# Substitutions in a minibinder against an ArsC family protein

The target was an ArsC family protein from Rhodobacterales.

Target sequence: MKLYGIKTCDTCRKALKALPNAEFIDVRATPLDRAELQRFLDAFGADLVNTRSTTWRGLSESERAADPLDQLVAHPTLMKRPVIDDGTLYLGWGKDVQAALT

Starting minibinder sequence: SSKLERALELFARLDPEILEELDEQFWEAKEEYPAEEQKERGREITASQLEVFGVSPALRREILALLKSPELISEIIENPGEFFDEVFRRARQ

Co-folded model of the target and the binder:
């Protein structure tokens, strides 16, 4: 089981406490390649991109209109987190994800 | 309000990384929690992030004391982006 996120993310820390056997992958320290990001985009679509964040609000019009893959390559913190892979991909740490993995 | 103005001043002293995480986590509190839990969740995420980032005890105490105001924290939760955009604007001055 792998948990992709950022070490400073409170939700990621909560999920890791509940999933002690998960391997944490800090996407800021170890950037995902385009193939990995595309696999996540295939699973979650546009929901993978956090358009409410300060990072998104700081983008230009052309940057916001760019392909999501290019956005996530340029700005890893735009990816919603955690992404959890246990052979099935999960996005976030909502009650449904918690019920599935704990 | 004077509490909102003070909160903007104190939050503007925080590193941008802390502010980015708080912005996202306040949106989570607003969207993923029942209305009656949102204020306490907002207090919890703030306390957690200030501790993890090693913010000075004095600044942490001031921020957390302000967030005890139900009116202030409700105002932040109502539109986290508006609050944090103003914080970022002040931090750049």
């Amino acid at each position: 089981m792998k948990l992709y996120g950022i070490k400073t993310c409170d939700t990621c820390r909560k999920a890791l406490k509940a999933l002690p056997n998960a391997e944490f992958i800090d996407v800021r320290a170890t950037p995902l390649d385009r193939a990995e990001l595309q696999r996540f985009l295939d699973a979650f679509g546009a929901d993978l991109v956090n358009t409410r964040s300060t990072t998104w609000r700081g983008l230009s019009e052309s940057e916001r209109a760019a392909d999501p893959l290019d956005q996530l390559v340029a700005h890893p913190t735009l990816m919603k987190r955690p992404v959890i892979d246990d052979g099935t991909l999960y996005l976030g740490w909502g009650k449904d994800v918690q019920a599935a993995l704990t | 309000s004077s509490k909102l103005e003070r909160a903007l001043e104190l939050f503007a002293r925080l590193d941008p990384e802390i502010l980015e995480e708080l912005d996202e986590q306040f949106w989570e509190a607003k969207e993923e929690y029942p209305a009656e839990e949102q204020k306490e969740r907002g207090r919890e995420i703030t306390a957690s992030q200030l501790e993890v980032f090693g913010v000075s005890p004095a600044l942490r105490r001031e921020i957390l004391a302000l967030l005890k105001s139900p009116e202030l924290i409700s105002e932040i939760i109502e539109n986290p982006g508006e609050f944090f955009d103003e914080v970022f604007r002040r931090a750049r001055q």

All structures and binding effects described here were predicted by computation, and none was measured.

## Polar contacts of helices 2 and 3

The first design, E31W+R41E, ranked worse than the starting binder, which remained the current lead. Binder E31, on helix 2, had formed a salt bridge with target R52, and binder R41, on helix 3, had paired with target D10 while lying near the like-charged target K14. The variant could not be placed reliably, but losing both ion pairs was a plausible cause.

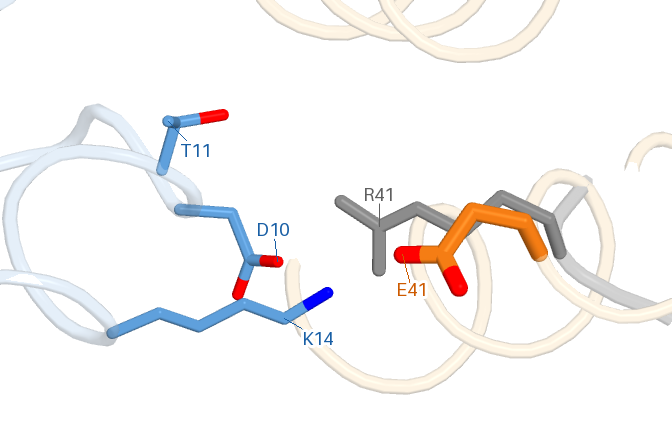
R41E near target D10, T11 and K14, with the old side chain in gray, the new one in orange and target residues in blue. The close-ups each come from a single predicted structure, whose polar contacts are dashed; the text follows the consensus of the predictions, so the two can differ.

D23N+E24N+S48R was superior by the score and became the current lead. Binder N23 gave up a salt bridge to target R57 and hydrogen bonds to target T54, instead resting against T54 and bonding to the target R52 backbone. Binder N24 traded a salt bridge with target R81 for a hydrogen bond to target N50. Binder R48 replaced serine's hydrogen bond to target D10 with a salt bridge and lay against target R13 despite their like charges. No single substitution could be credited.

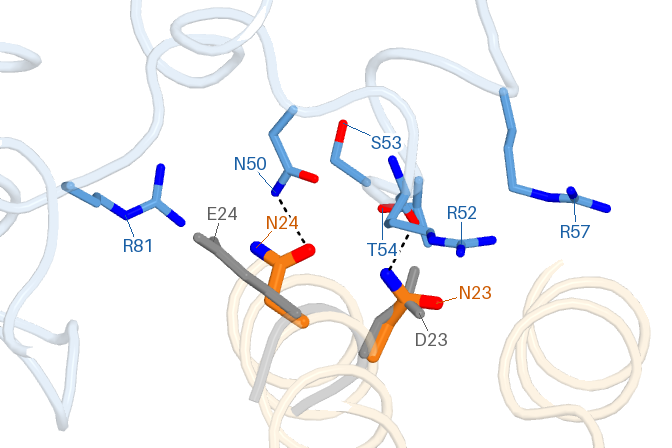
D23N+E24N among target N50, R52, T54, R57 and R81.

W27E+P80I was predicted to be strongly deleterious. Binder W27 had lain against target R52, whereas binder P80 had no lasting contact, and the variant gave no dependable binding mode. Aromatic rings associate well with arginine, so loss of the indole was the likelier cause.

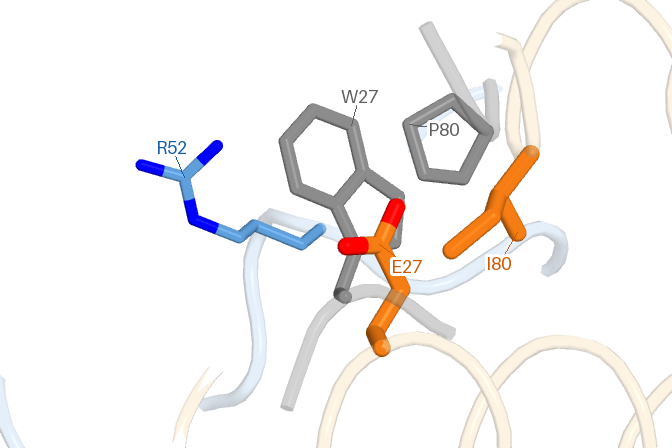
W27E+P80I, shown with target R52.

N24D+W27Q ranked worse than the current lead. Binder D24 kept the hydrogen bond to target N50 and added a salt bridge to target R81, while binder Q27 still touched target R52 and bonded to its backbone. These gains apparently did not offset the missing aromatic surface or a lost hydrogen bond from binder E20 to target T55.

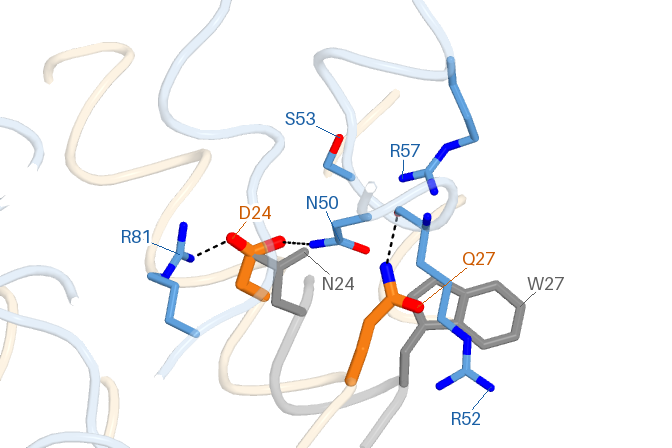
N24D+W27Q beside target N50, R52 and R81.

E20Q+R41L+F53H proved far inferior by the score. In the current lead, E20 hydrogen-bonded to target T54 and T55, R41 paired with target D10, and F53 rested on target T8. The substitutions removed two charges and made a nonpolar contact more polar, but without a credible modelled complex their effects could not be traced.

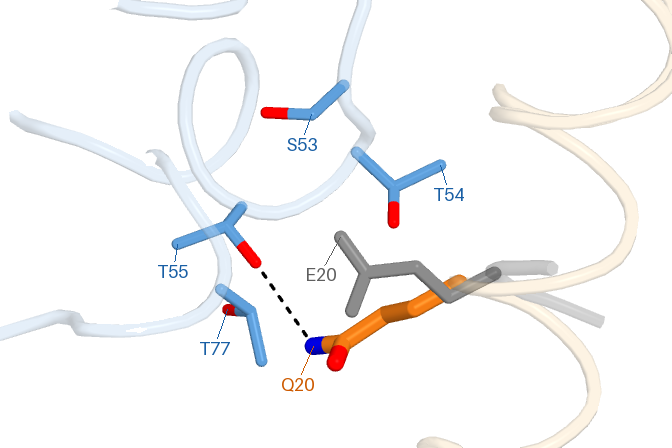
E20Q beside target S53, T54, T55 and T77.

N23D+E31W+R41F also ranked far worse. It reversed the asparagine that had contacted target R52 and T54, and again removed the salt bridges from binder E31 to target R52 and from binder R41 to target D10. No reliable placement emerged, consistent with aromatic bulk being a poor replacement for these charges.

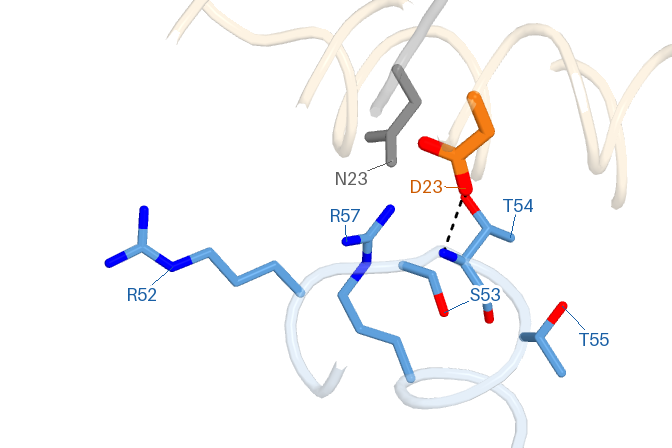
N23D among target R52, T54, T55 and R57.

## The start of helix 2 and the face of helix 6

E21Y+G81D was predicted to be highly deleterious. Binder E21 had formed a salt bridge with target R81, and binder G81 had only grazed target R57. The variant's position was uncertain. Tyrosine's lack of charge offered one explanation, although an effect of the aspartate could not be excluded.

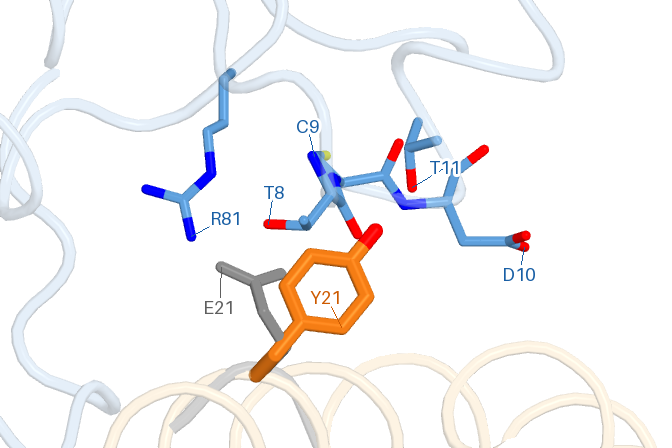
E21Y, laid onto the earlier design's pose, near target C9, D10, T11 and R81.

E17D+E20S was inferior by the score. Binder E17 had paired with target R28, but D17 held no persistent contact. Binder S20 merely brushed target T54, where glutamate had hydrogen-bonded to target T54 and T55. Both new side chains seemed too short, including the aspartate that preserved the charge.

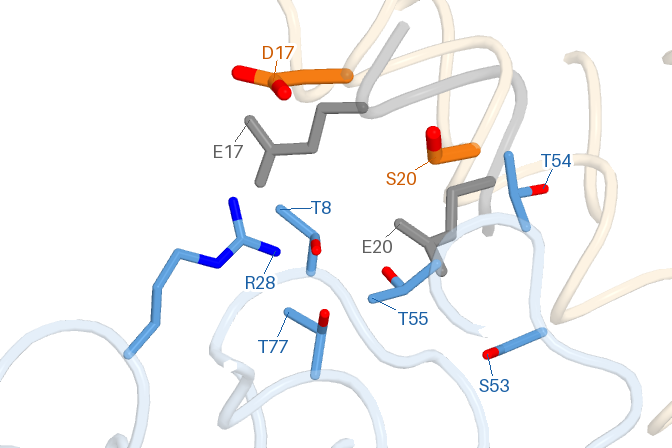
E17D+E20S with target R28, T54, T55 and T77.

D85W+F88V ranked better and was carried forward. Binder W85 surrendered a salt bridge with target R57 but lay across target R57 and G58, and the smaller V88 still met target T54. Nearby, the binder G81 backbone gained a hydrogen bond, and binder E82 a salt bridge, to target R57. These may have compensated, even as binder R41 lost its pairing with target D10.

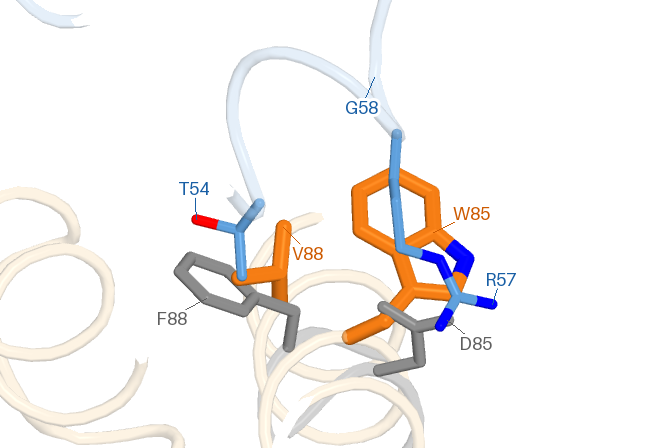
D85W+F88V against target T54, R57 and G58.

## Around target T8, D10 and T11

Q25R+W27M+W85D was far inferior to the current lead by the score. Binder Q25 had leaned on target D10, and R25 formed a salt bridge there but approached the like-charged target K14. Binder M27 still contacted target R52, without an aromatic ring. Binder D85 recovered its salt bridge to target R57, while binder G81 and E82 lost their bonds to it. Any of these changes could have contributed.

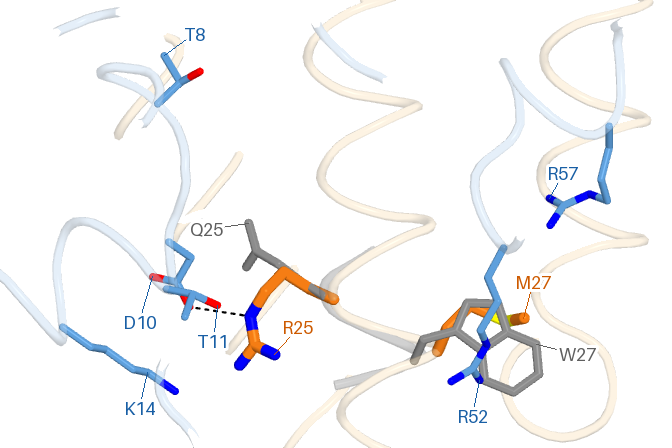
Q25R+W27M with target D10, T11, K14 and R52.

Q25R+V52I+W85D was predicted to be beneficial and became the current lead. Binder V52 had touched only target T8, whereas the larger I52 reached target T8, D10 and R13. Binder R25 now hydrogen-bonded to target T11, and D85 again paired with target R57. Since two substitutions were shared with the preceding design, the difference pointed to keeping W27, adding I52, or both.

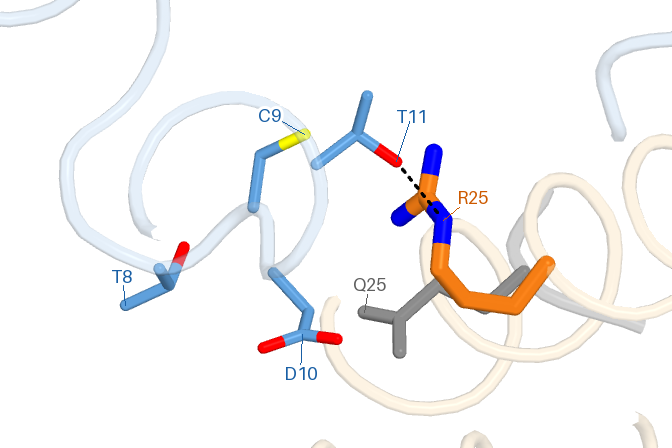
Q25R beside target T8, C9, D10 and T11.

G54E+P80I ranked better again, and both substitutions were retained. Neither binder position 54, in a loop, nor position 80, in helix 6, had a lasting target contact before or after, so the contacts did not explain the gain. Tolerance of I80 here suggested that W27E had been the costly part of W27E+P80I.

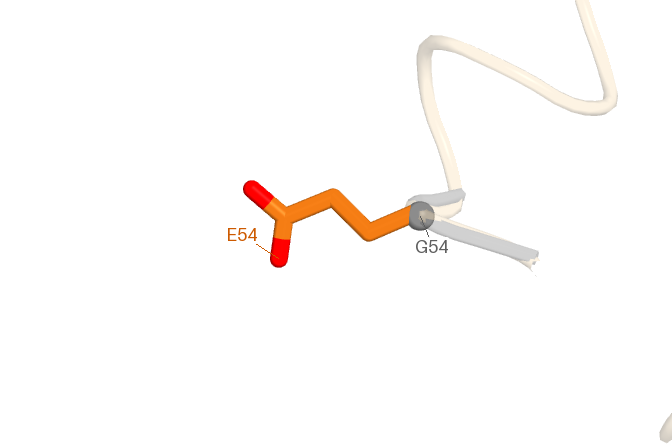
G54E, with no target residue close enough to be drawn.

## Helix 2 and its flanking contacts

N24H+E28L was predicted to be strongly deleterious. Binder N24 had hydrogen-bonded to target N50, and binder E28 to target T11. The variant had no trustworthy placement. Leucine's side chain cannot form a hydrogen bond, and histidine may have fitted poorly in the space of the smaller amide.

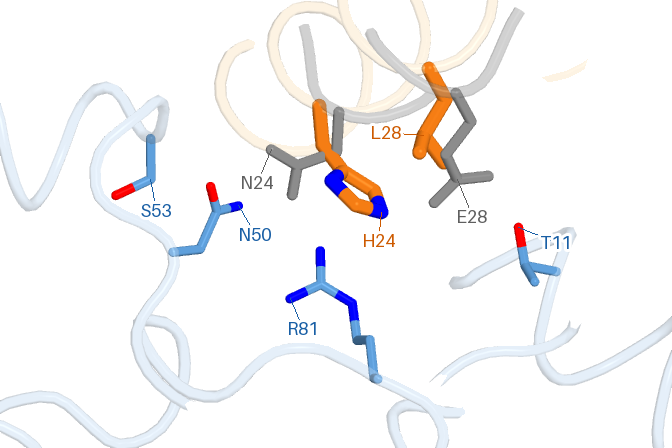
N24H+E28L near target T11, N50, S53 and R81.

N24E+I52G ranked far worse. Binder E24 preserved the hydrogen bond to target N50, but G52 lost the isoleucine's contacts with target T8, D10 and R13, and binder E28 let go of target T11. The vacated nonpolar surface was the more evident liability, although the glutamate's effect was not isolated.

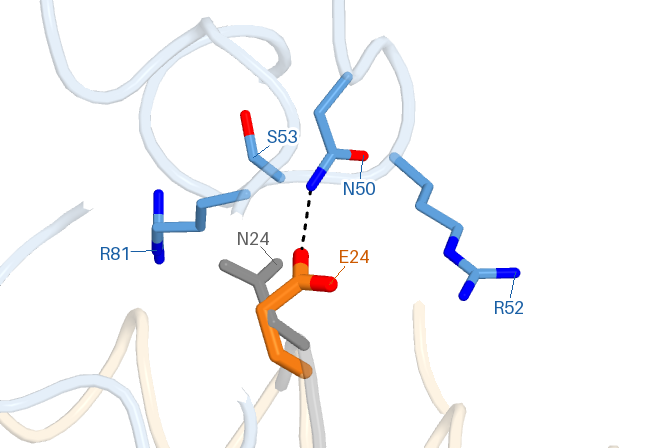
N24E among target N50, R52, S53 and R81.

E28S+G81L was inferior by the score. Binder L81 settled against target R57, which glycine had scarcely reached, while binder S28 lost glutamate's hydrogen bond to target T11. The new packing may not have repaid the lost bond, or may have carried a cost of its own.

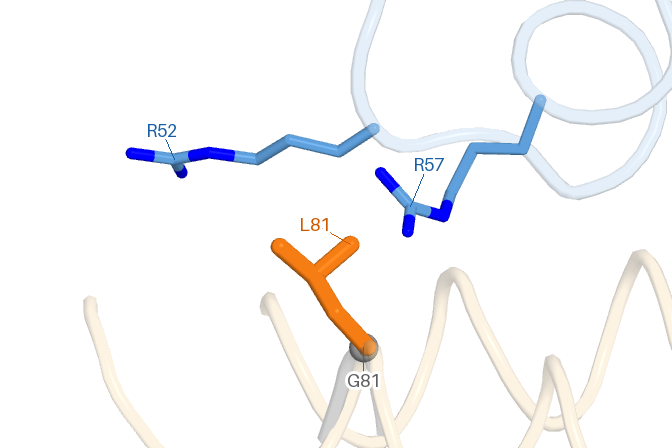
G81L near target R52 and R57.

For E20L+R25E, the predicted effect was highly deleterious. Binder E20 had hydrogen-bonded to the target T54, T55 and T77 side chains and to the backbone of the first two, whereas L20 only rested against T77. Binder E25 exchanged arginine's bond to target T11 for one to the target D10 backbone, bringing two acids together. The dismantled network and the repulsion were both plausible causes.

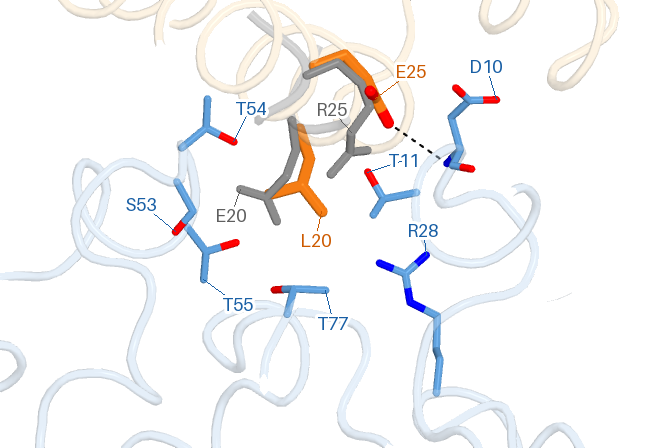
E20L+R25E with target D10, T11, T54, T55 and T77.

E17S+I52R+V88N ranked far worse than the current lead. Binder E17 had engaged target T8 and R28, binder I52 had covered target T8, D10 and R13, and binder V88 had lightly touched target T54. No convincing complex was obtained. Serine could not keep the salt bridge to target R28, and the new arginine may have been repelled by target R13.

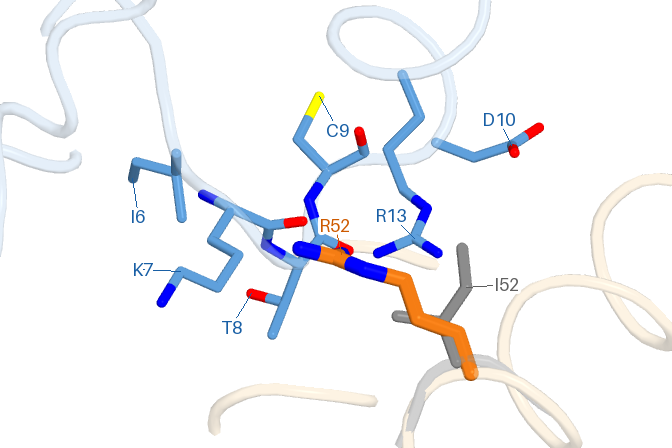
I52R, laid onto the earlier design's pose, near target T8, D10 and R13.

R25Q+I52T+E54V was far inferior by the score. Binder Q25 only skimmed target D10 and T11, losing the hydrogen bond to the latter. Binder T52 kept only the contact with target T8, and position 54 still had no stable partner. New salt bridges from binder E28 to target K14 and binder R41 to target D10 apparently did not make up for the sparser packing.

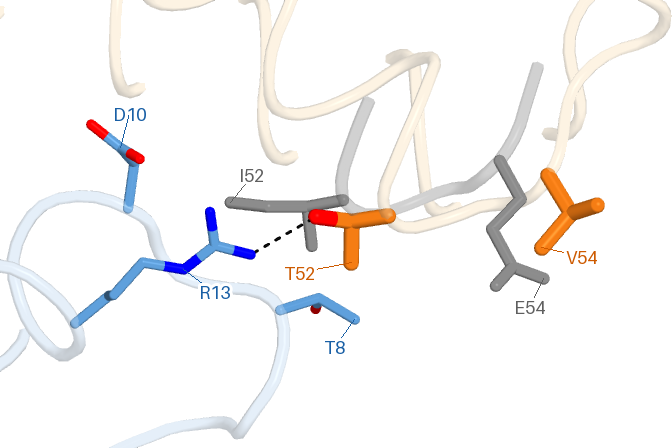
I52T+E54V, shown with target T8, D10 and R13.

E17H+E21D+E31D was predicted to be strongly deleterious. Binder H17 lost the bonds to target T8 and R28, keeping only marginal contact with R28. Binder D21 lost glutamate's salt bridge to target R81 and its contact with target C9. Binder D31 still paired with target R52, which made the other two substitutions the likelier causes.

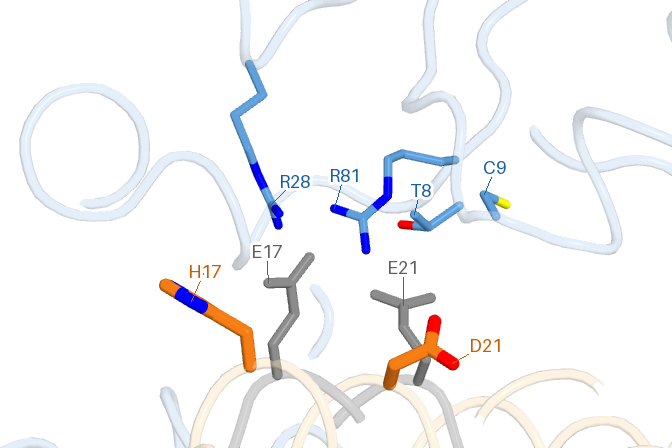
E17H+E21D near target T8, C9, R28 and R81.

## The interface as a whole

The best design was the one produced by G54E+P80I. It carried D23N+E24N+Q25R+S48R+V52I+G54E+P80I+F88V relative to the starting binder, ranked far better than it, and had a confidently predicted interface.

Final sequence: SSKLERALELFARLDPEILEELNNRFWEAKEEYPAEEQKERGREITARQLEIFEVSPALRREILALLKSPELISEIIENIGEFFDEVVRRARQ

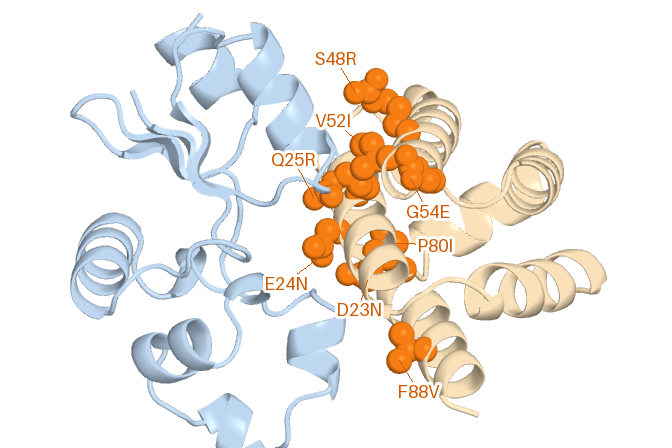
The whole final complex, with the target in pale blue, the binder in pale orange and side chains that differ from the start as orange spheres.

The predictions favored long acidic side chains along binder helix 2: E17 for target R28, E21 for target R81, E20 for target T54, T55 and T77, and E28 for target T11. Target R52 was best served by the aromatic binder W27 together with an acid at position 31. Neutral asparagines were favored at binder positions 23 and 24, facing the target R52 backbone and target N50, and binder R25 was accommodated when it bonded to target T11.

On helix 3, the favored arrangement set binder R48 against target D10 and the branched, nonpolar I52 across target T8, D10 and R13, with binder Q49 bonding to the nearby backbone and F53 resting on target T8. On helix 6, either aspartate or tryptophan at binder position 85 could engage target R57.

The predictions disfavored designs that shortened or neutralized the glutamates at binder positions 17, 20, 21 and 28, replaced W27, or put glycine, threonine or arginine at binder position 52. Extra salt bridges did not ensure a better rank. Because every design combined substitutions, these preferences remained inferences from groups of changes.